Scientist: The surface in question is a patch of loops, flanked by helix and strand, on the archaeal DNA-directed RNA polymerase subunit Rpo11. A nanobody covers it.

The target is: MPVKVLARDANELKVRFIGESHTSLQALREALNNDKNVEYANYFPGHPDLDEPEFFIRTLKKTDPADLLMKLVAEIKADFGSLKI

The starting nanobody is: QVQLQESGGGLVQAGSSLRLACAATGSLSSDYAIGWYRQAPGKQRGMVAIITSDGDTDYADSVKGRFTISRDNAKNTVYLQMNSLKPEDTATYYCHAKDVTKRGGRNRAIRYWGQGTQVTVSS

Computed backbone of the complex, before any changes:
Amino acid sequence: MPVKVLARDANELKVRFIGESHTSLQALREALNNDKNVEYANYFPGHPDLDEPEFFIRTLKKTDPADLLMKLVAEIKADFGSLKI
Amino acid sequence: QVQLQESGGGLVQAGSSLRLACAATGSLSSDYAIGWYRQAPGKQRGMVAIITSDGDTDYADSVKGRFTISRDNAKNTVYLQMNSLKPEDTATYYCHAKDVTKRGGRNRAIRYWGQGTQVTVSS
Repeated sequence: MPVKVLARDANELKVRFIGESHTSLQALREALNNDKNVEYANYFPGHPDLDEPEFFIRTLKKTDPADLLMKLVAEIKADFGSLKI
Repeated sequence: QVQLQESGGGLVQAGSSLRLACAATGSLSSDYAIGWYRQAPGKQRGMVAIITSDGDTDYADSVKGRFTISRDNAKNTVYLQMNSLKPEDTATYYCHAKDVTKRGGRNRAIRYWGQGTQVTVSS
């Protein structure tokens, strides 16, 4: 899953996911915001003529937003892989 | 289910101290973040200070070194000690809790807001 890092510091991260569906980004936003160490996370559709959606994460002091993001992405992919119909 | 009640607001002179309290009724889980947000007229609501169930704290840069958040587990109450108050600290202060439980192996967060308490700092 390619990601482009747009901005990063100790507790803020702005990224662009390449080729991800709205459904996947909504699942990730929910997982992030359900973490007690996330102050705020959301994605923004961006200007329709300019860019793909941007994802923004702000965490509490001791939590690295990049590490948390990678953990939650892996968990979401595992959940989808375990789904049986 | 959980209700938050703020107290301790008021009108004070610059340089004074105040202590806000947020009493929680009901039970938070073992996994939560609780703290304070503030909103001045014409501004968006912004984080001031947060304490987690693990005891970790975080502060907005504008209050770091002047404000201290703490928790009394026996009283189920979170405090904000506000020292060296400035006119810029004038706002309505809201208690906020993010209570996280697991359901089916997934985190579920419920958010609670208090009604707010006014802090006014005159020069």

Colleague: All structures and binding outcomes here come from a predictive model, not from measurement. Numbering is sequential along each chain, with no antibody scheme.

Scientist: The first variant changes CDR2 with Ile50Leu, Asp56Gly, Thr57Val and Asp58Leu. What happens?

Colleague: Ile50 and Asp58 rest against target Leu60, Asp58 also hydrogen-bonds to target Lys61's backbone, and Asp56 salt-bridges target Lys62. Thr57 only grazes Lys61. The variant is predicted to bind worse, with no reliable pose. Losing the aspartates' polar contacts may contribute, but no mutation is isolated.

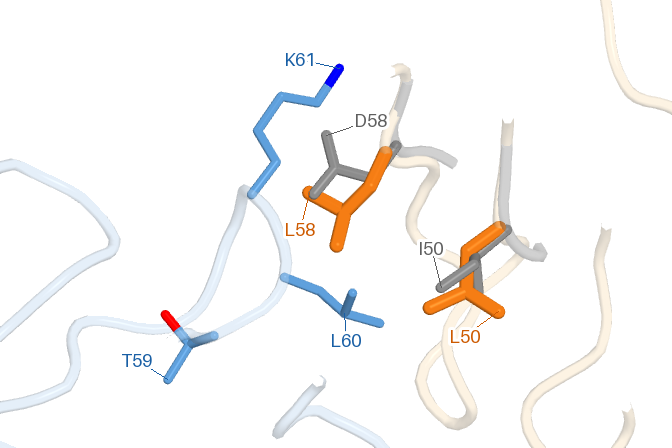
Asp58Leu and Ile50Leu on the earlier pose near target Leu60 and Lys61, with old side chains gray, new ones orange and target residues blue. In every panel, a dashed line is a polar contact in that particular model; the description keeps to bonds found in a majority of the models.

Scientist: What about Ser30Gly in CDR1 with Arg103Tyr, Arg106Pro and Arg108Lys in CDR3?

Colleague: Arg106 salt-bridges target Glu30, Arg108 brushes target Asn34, and the others make no lasting contact. Predicted affinity is far lower, and the pose is uncertain. Proline removes the charge and may distort the loop.

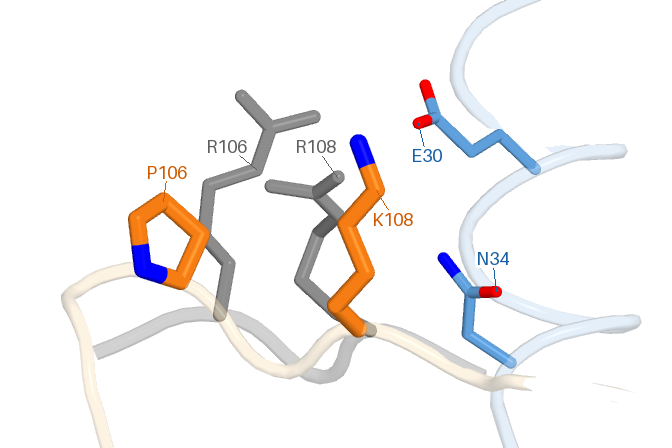
Arg106Pro and Arg108Lys on the earlier pose, near target Glu30 and Asn34.

Scientist: And Ala33Gln in CDR1?

Colleague: Alanine scarcely reaches target Lys36. This variant is predicted to bind better and becomes the running best. Glutamine hydrogen-bonds to the backbone of target Lys36 and Val38, so its length and amide probably help. CDR2 gains packing on target Glu39 and Leu60, though it loses the Lys62 salt bridge and Asp58's contacts with Lys61.

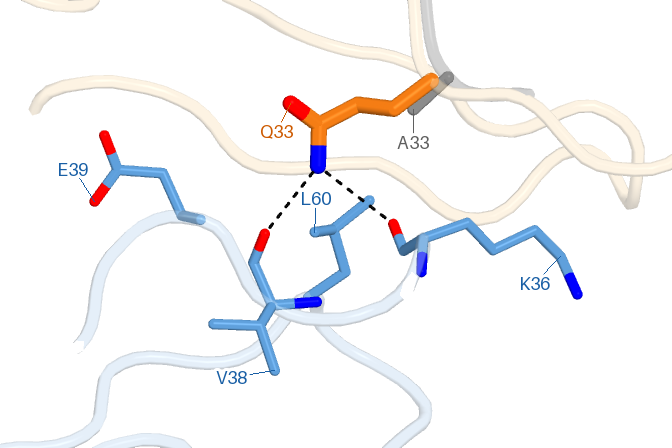
Ala33Gln with target Lys36, Val38, Glu39 and Leu60.

Scientist: What does Thr52Ser do in CDR2?

Colleague: Threonine lies against target Lys36 and Leu60. The mutation is strongly disfavored by the calculation, leaving no dependable pose. The lost methyl group may support packing in this particular version of the loop.

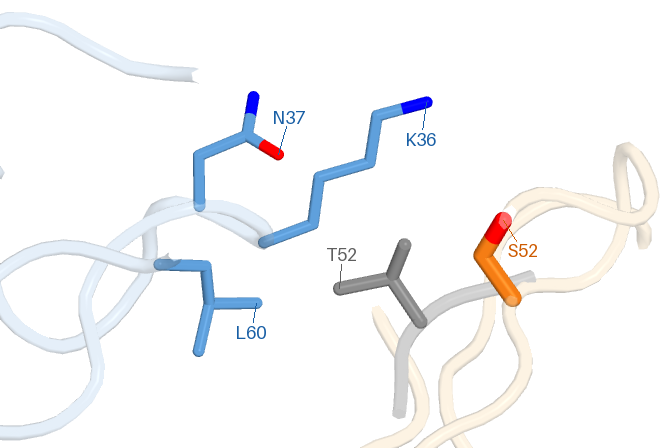
Thr52Ser with target Lys36, Asn37 and Leu60.

Scientist: How about Tyr32Phe in CDR1 with Asp58Ala?

Colleague: Tyr32 grazes target Lys36. Binder Asp58 now touches target Leu60 and pairs with target Arg58, but sits near the target's acidic Glu39. The pair is predicted to boost binding and is carried forward. Phe32 still grazes Lys36, and Ala58 keeps the Leu60 contact. Relief of charge repulsion may outweigh the lost salt bridge, though neither mutation is tested alone.

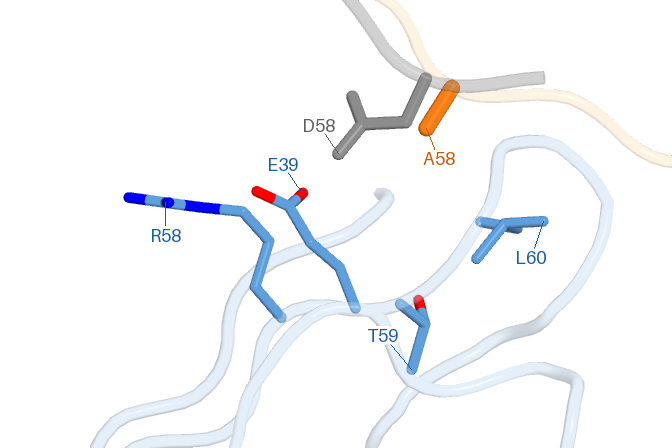
Asp58Ala with target Glu39, Arg58 and Leu60.

Scientist: And Ile50Val with Arg103Ile?

Colleague: Ile50 contacts target Glu39 and Leu60, while Arg103 has no steady partner. Predicted affinity is about the same, so the running best stands. Valine keeps only Leu60, and Ile103 stays free. New links from CDR3 to target Glu75 and Asp35 bring no evident gain.

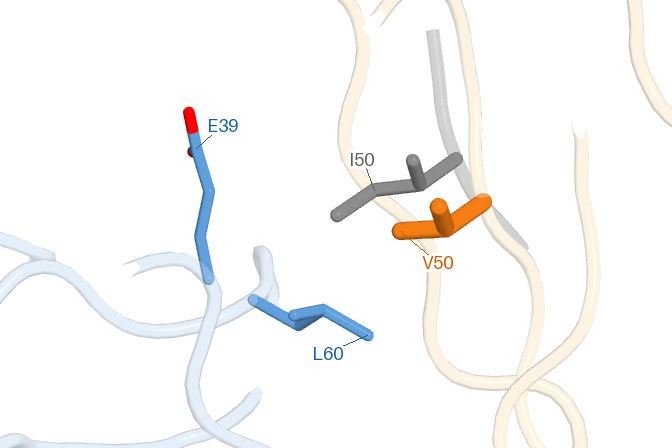
Ile50Val with target Glu39 and Leu60.

Scientist: What of Asp54Tyr and Thr57Asn, both in CDR2?

Colleague: Asp54 salt-bridges target Lys36, and Thr57 shares a backbone-to-backbone hydrogen bond with target Lys61. The variant is far inferior by the score and cannot be placed reliably. Trading the lysine's acidic partner for a bulky ring is a plausible cause, though Asn57 may contribute.

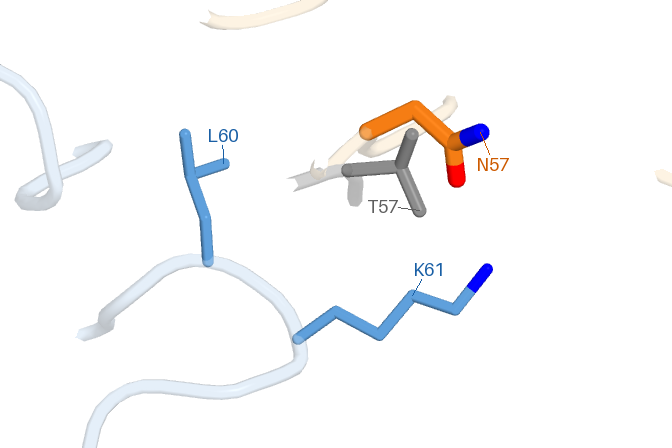
Thr57Asn with target Leu60 and Lys61.

Scientist: And Ser53Ala with Ala58Pro, in the same loop?

Colleague: Ser53 skims target Lys36, and Ala58 touches target Leu60. Predicted affinity is much lower. The binder shifts: Pro58 meets target Arg58, Ala53 grazes Leu60, and binder Asp31 and Gln33 lose their bonds to Lys36. Proline's rigid backbone may drive the shift.

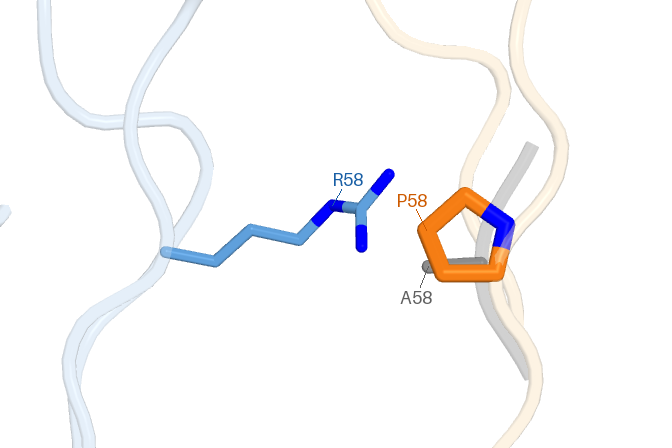
Ala58Pro near target Arg58, with the old binder laid onto the new pose.

Scientist: What does Gly55Asn do?

Colleague: This CDR2 glycine has no stable target contact. Predicted binding is essentially unchanged. Asparagine finds no partner either, which probably explains it.

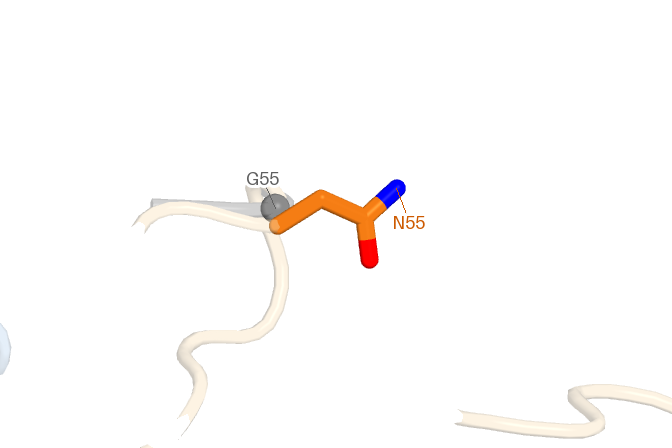
Gly55Asn, with no target residue close enough to draw.

Scientist: And Thr57Trp?

Colleague: Threonine bonds to target Lys61 through its backbone. The variant is about level by the score and is not kept. Tryptophan preserves that bond and lies against target Lys61 and Lys62, but the extra contact yields no clear advantage.

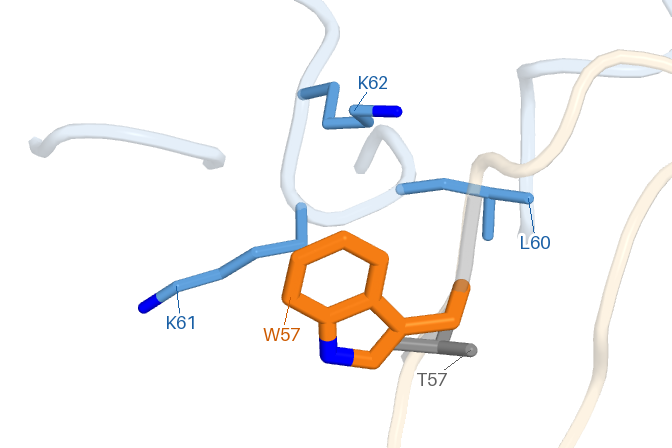
Thr57Trp with target Leu60, Lys61 and Lys62.

Scientist: How do Ile50His and Thr57Ile fare?

Colleague: Ile50 sits against target Glu39 and Leu60, and Thr57 holds the Lys61 backbone. Together they are predicted to diminish binding greatly. Ile57 retains the backbone bond, while His50 hydrogen-bonds to Glu39 and leaves Leu60. A polar bond may be a poor substitute for covering that leucine.

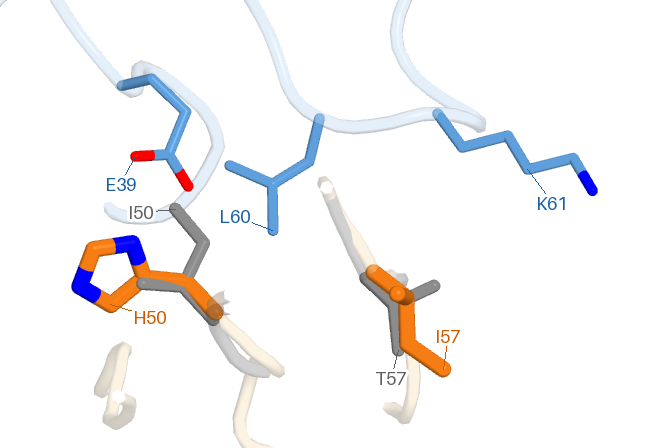
Ile50His and Thr57Ile with target Glu39, Leu60 and Lys61.

Scientist: And Ile50Val by itself?

Colleague: Isoleucine again starts on target Glu39 and Leu60. The calculation has no real preference, so the running best stays. Valine gives up Glu39 and keeps Leu60, suggesting that the leucine is the more important contact.

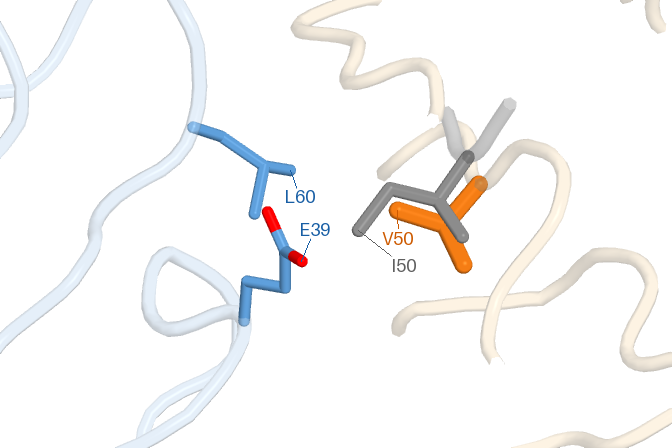
Ile50Val beside target Glu39 and Leu60.

Scientist: What about Thr52Val with Lys98Asp?

Colleague: Thr52 touches target Lys36 and Leu60. Lys98, in CDR3, hydrogen-bonds to the backbone of target Asn33, Asp35 and Val38. The variant is predicted to bind far worse, without a trustworthy pose. Aspartate cannot donate hydrogen bonds to backbone carbonyls, a likely problem, although Val52's share is unknown.

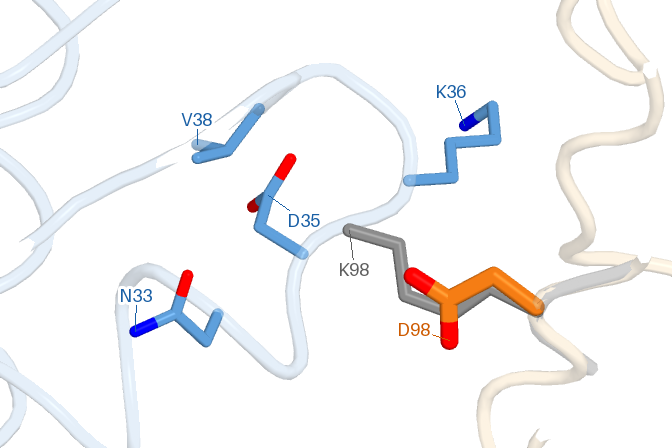
Lys98Asp on the earlier pose, with target Asn33, Asp35, Lys36 and Val38.

Scientist: Suppose Ile50Val, Thr52Ser, Gly55Asn and Thr57Trp come together?

Colleague: Ile50 contacts target Glu39 and Leu60, Thr52 target Lys36 and Leu60, and Thr57 target Lys61, while Gly55 is free. The combination is favored by the calculation and becomes the running best. Val50 keeps Leu60, Trp57 lies along target Lys61 and Lys62, and Asn55 grazes Lys62. Ser52 keeps Lys36 and, like binder Asp54, gains a hydrogen bond to target Asn37. Binder Asp56 bonds to target Thr63's backbone.

Singly, three of these mutations are neutral, and Thr52Ser is strongly disfavored in an earlier design. Their effects therefore seem to depend on their neighbors, perhaps through how CDR2 settles.

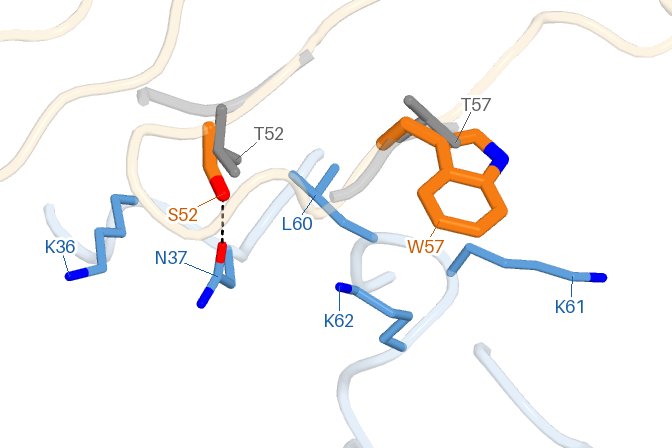
Thr52Ser and Thr57Trp with target Lys36, Asn37, Lys61 and Lys62.

Scientist: And Ser52Thr with Val100Leu in CDR3?

Colleague: Both old residues touch target Lys36, and Ser52 bonds to target Asn37. The result is inferior by the score. Leu100 adds contact with target Asp35, but binder positions 52 and 54 lose their Asn37 bonds, and binder Asp56 trades Thr63's backbone for Asn37. That disturbed network may be the cost, though leucine is not ruled out.

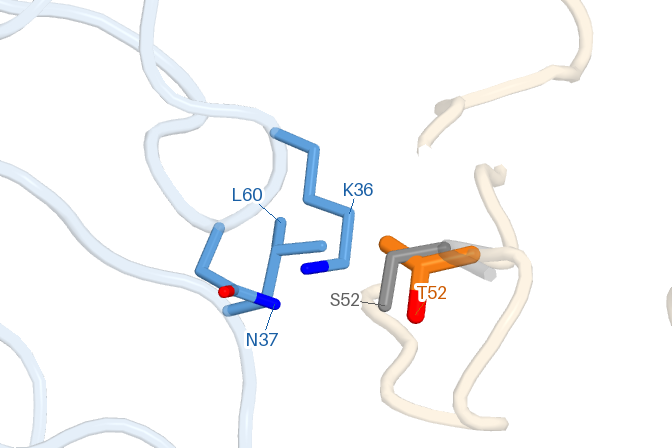
Ser52Thr with target Lys36, Asn37 and Leu60.

Scientist: What do Lys98Arg and Asn107Thr do in CDR3?

Colleague: Lys98 holds the backbone of target Asn33, Asp35 and Val38, and Asn107 contacts target Asn34. Predicted affinity hardly moves, and neither is kept. Arginine makes the same bonds, while threonine retains Asn34 and adds target Ala31. Either positively charged donor apparently serves at 98.

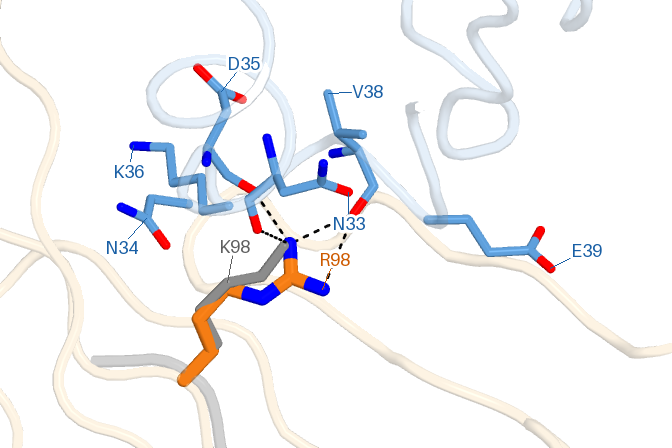
Lys98Arg with target Asn33, Asn34, Asp35 and Val38.

Scientist: And Arg108Gln with Ala109Leu?

Colleague: In CDR3, Arg108 brushes target Asn34 and Ala109 rests on it. This variant is predicted to bind worse. Gln108 loses contact, Leu109 stays on Asn34, and binder Arg111 loses its bond to target Asn33's backbone. The larger leucine may displace the loop.

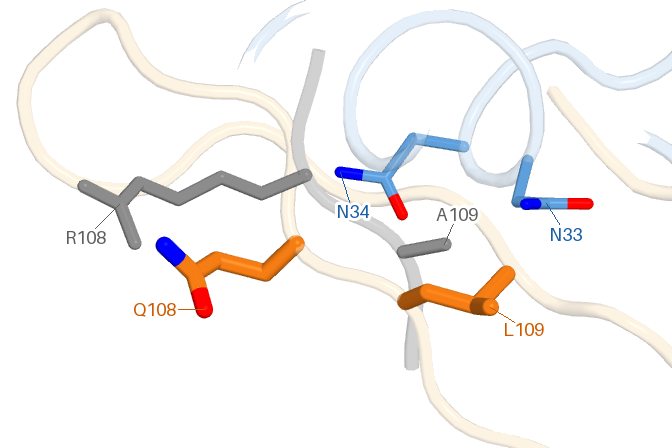
Ala109Leu and Arg108Gln with target Asn33 and Asn34.

Scientist: What about Val100Ile?

Colleague: Valine leans on target Lys36. The variant is predicted to bind about equally well and is not adopted. Isoleucine makes the same contact, so its extra carbon seems to add little.

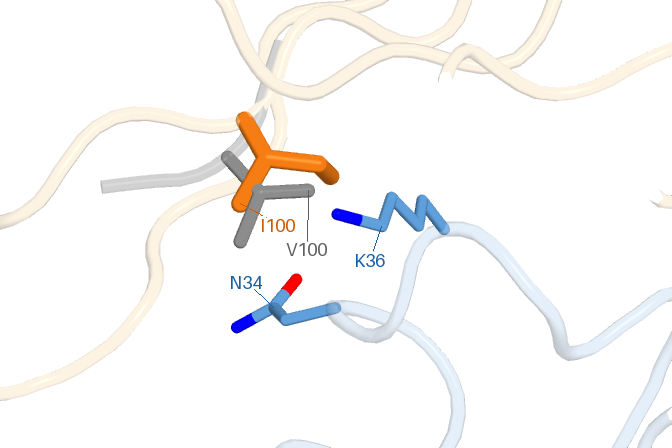
Val100Ile with target Asn34 and Lys36.

Scientist: Which design is best overall?

Colleague: The one carrying Tyr32Phe, Ala33Gln, Ile50Val, Thr52Ser, Gly55Asn, Thr57Trp and Asp58Ala. It is predicted to bind far better than the start, with a confidently modelled interface.

Its sequence is: QVQLQESGGGLVQAGSSLRLACAATGSLSSDFQIGWYRQAPGKQRGMVAVISSDNDWAYADSVKGRFTISRDNAKNTVYLQMNSLKPEDTATYYCHAKDVTKRGGRNRAIRYWGQGTQVTVSS

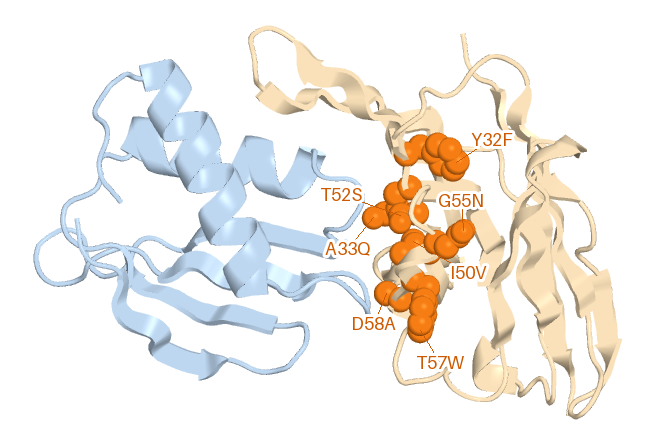
The final complex, with target pale blue, binder pale orange and side chains that differ from the start as orange spheres.

Scientist: So what does this target want from a binder?

Colleague: The predictions favor hydrogen-bond donors that reach the target backbone between Asn33 and Val38: glutamine at binder position 33, and lysine or arginine at 98. They favor surrounding target Lys36 with the binder's acidic Asp31 and Asp54, plus valine or isoleucine at 100. Target Leu60 suits modest nonpolar partners, valine or isoleucine at 50 and alanine at 58. Serine at 52, bonding to target Asn37, and tryptophan at 57, along target Lys61 and Lys62, are favored only within the combined CDR2 change.

Disfavored variants carry aspartate at 98, tyrosine at 54, histidine at 50, leucine at 109, or proline at 58 or 106. Each comes with other mutations, so these are choices to avoid provisionally.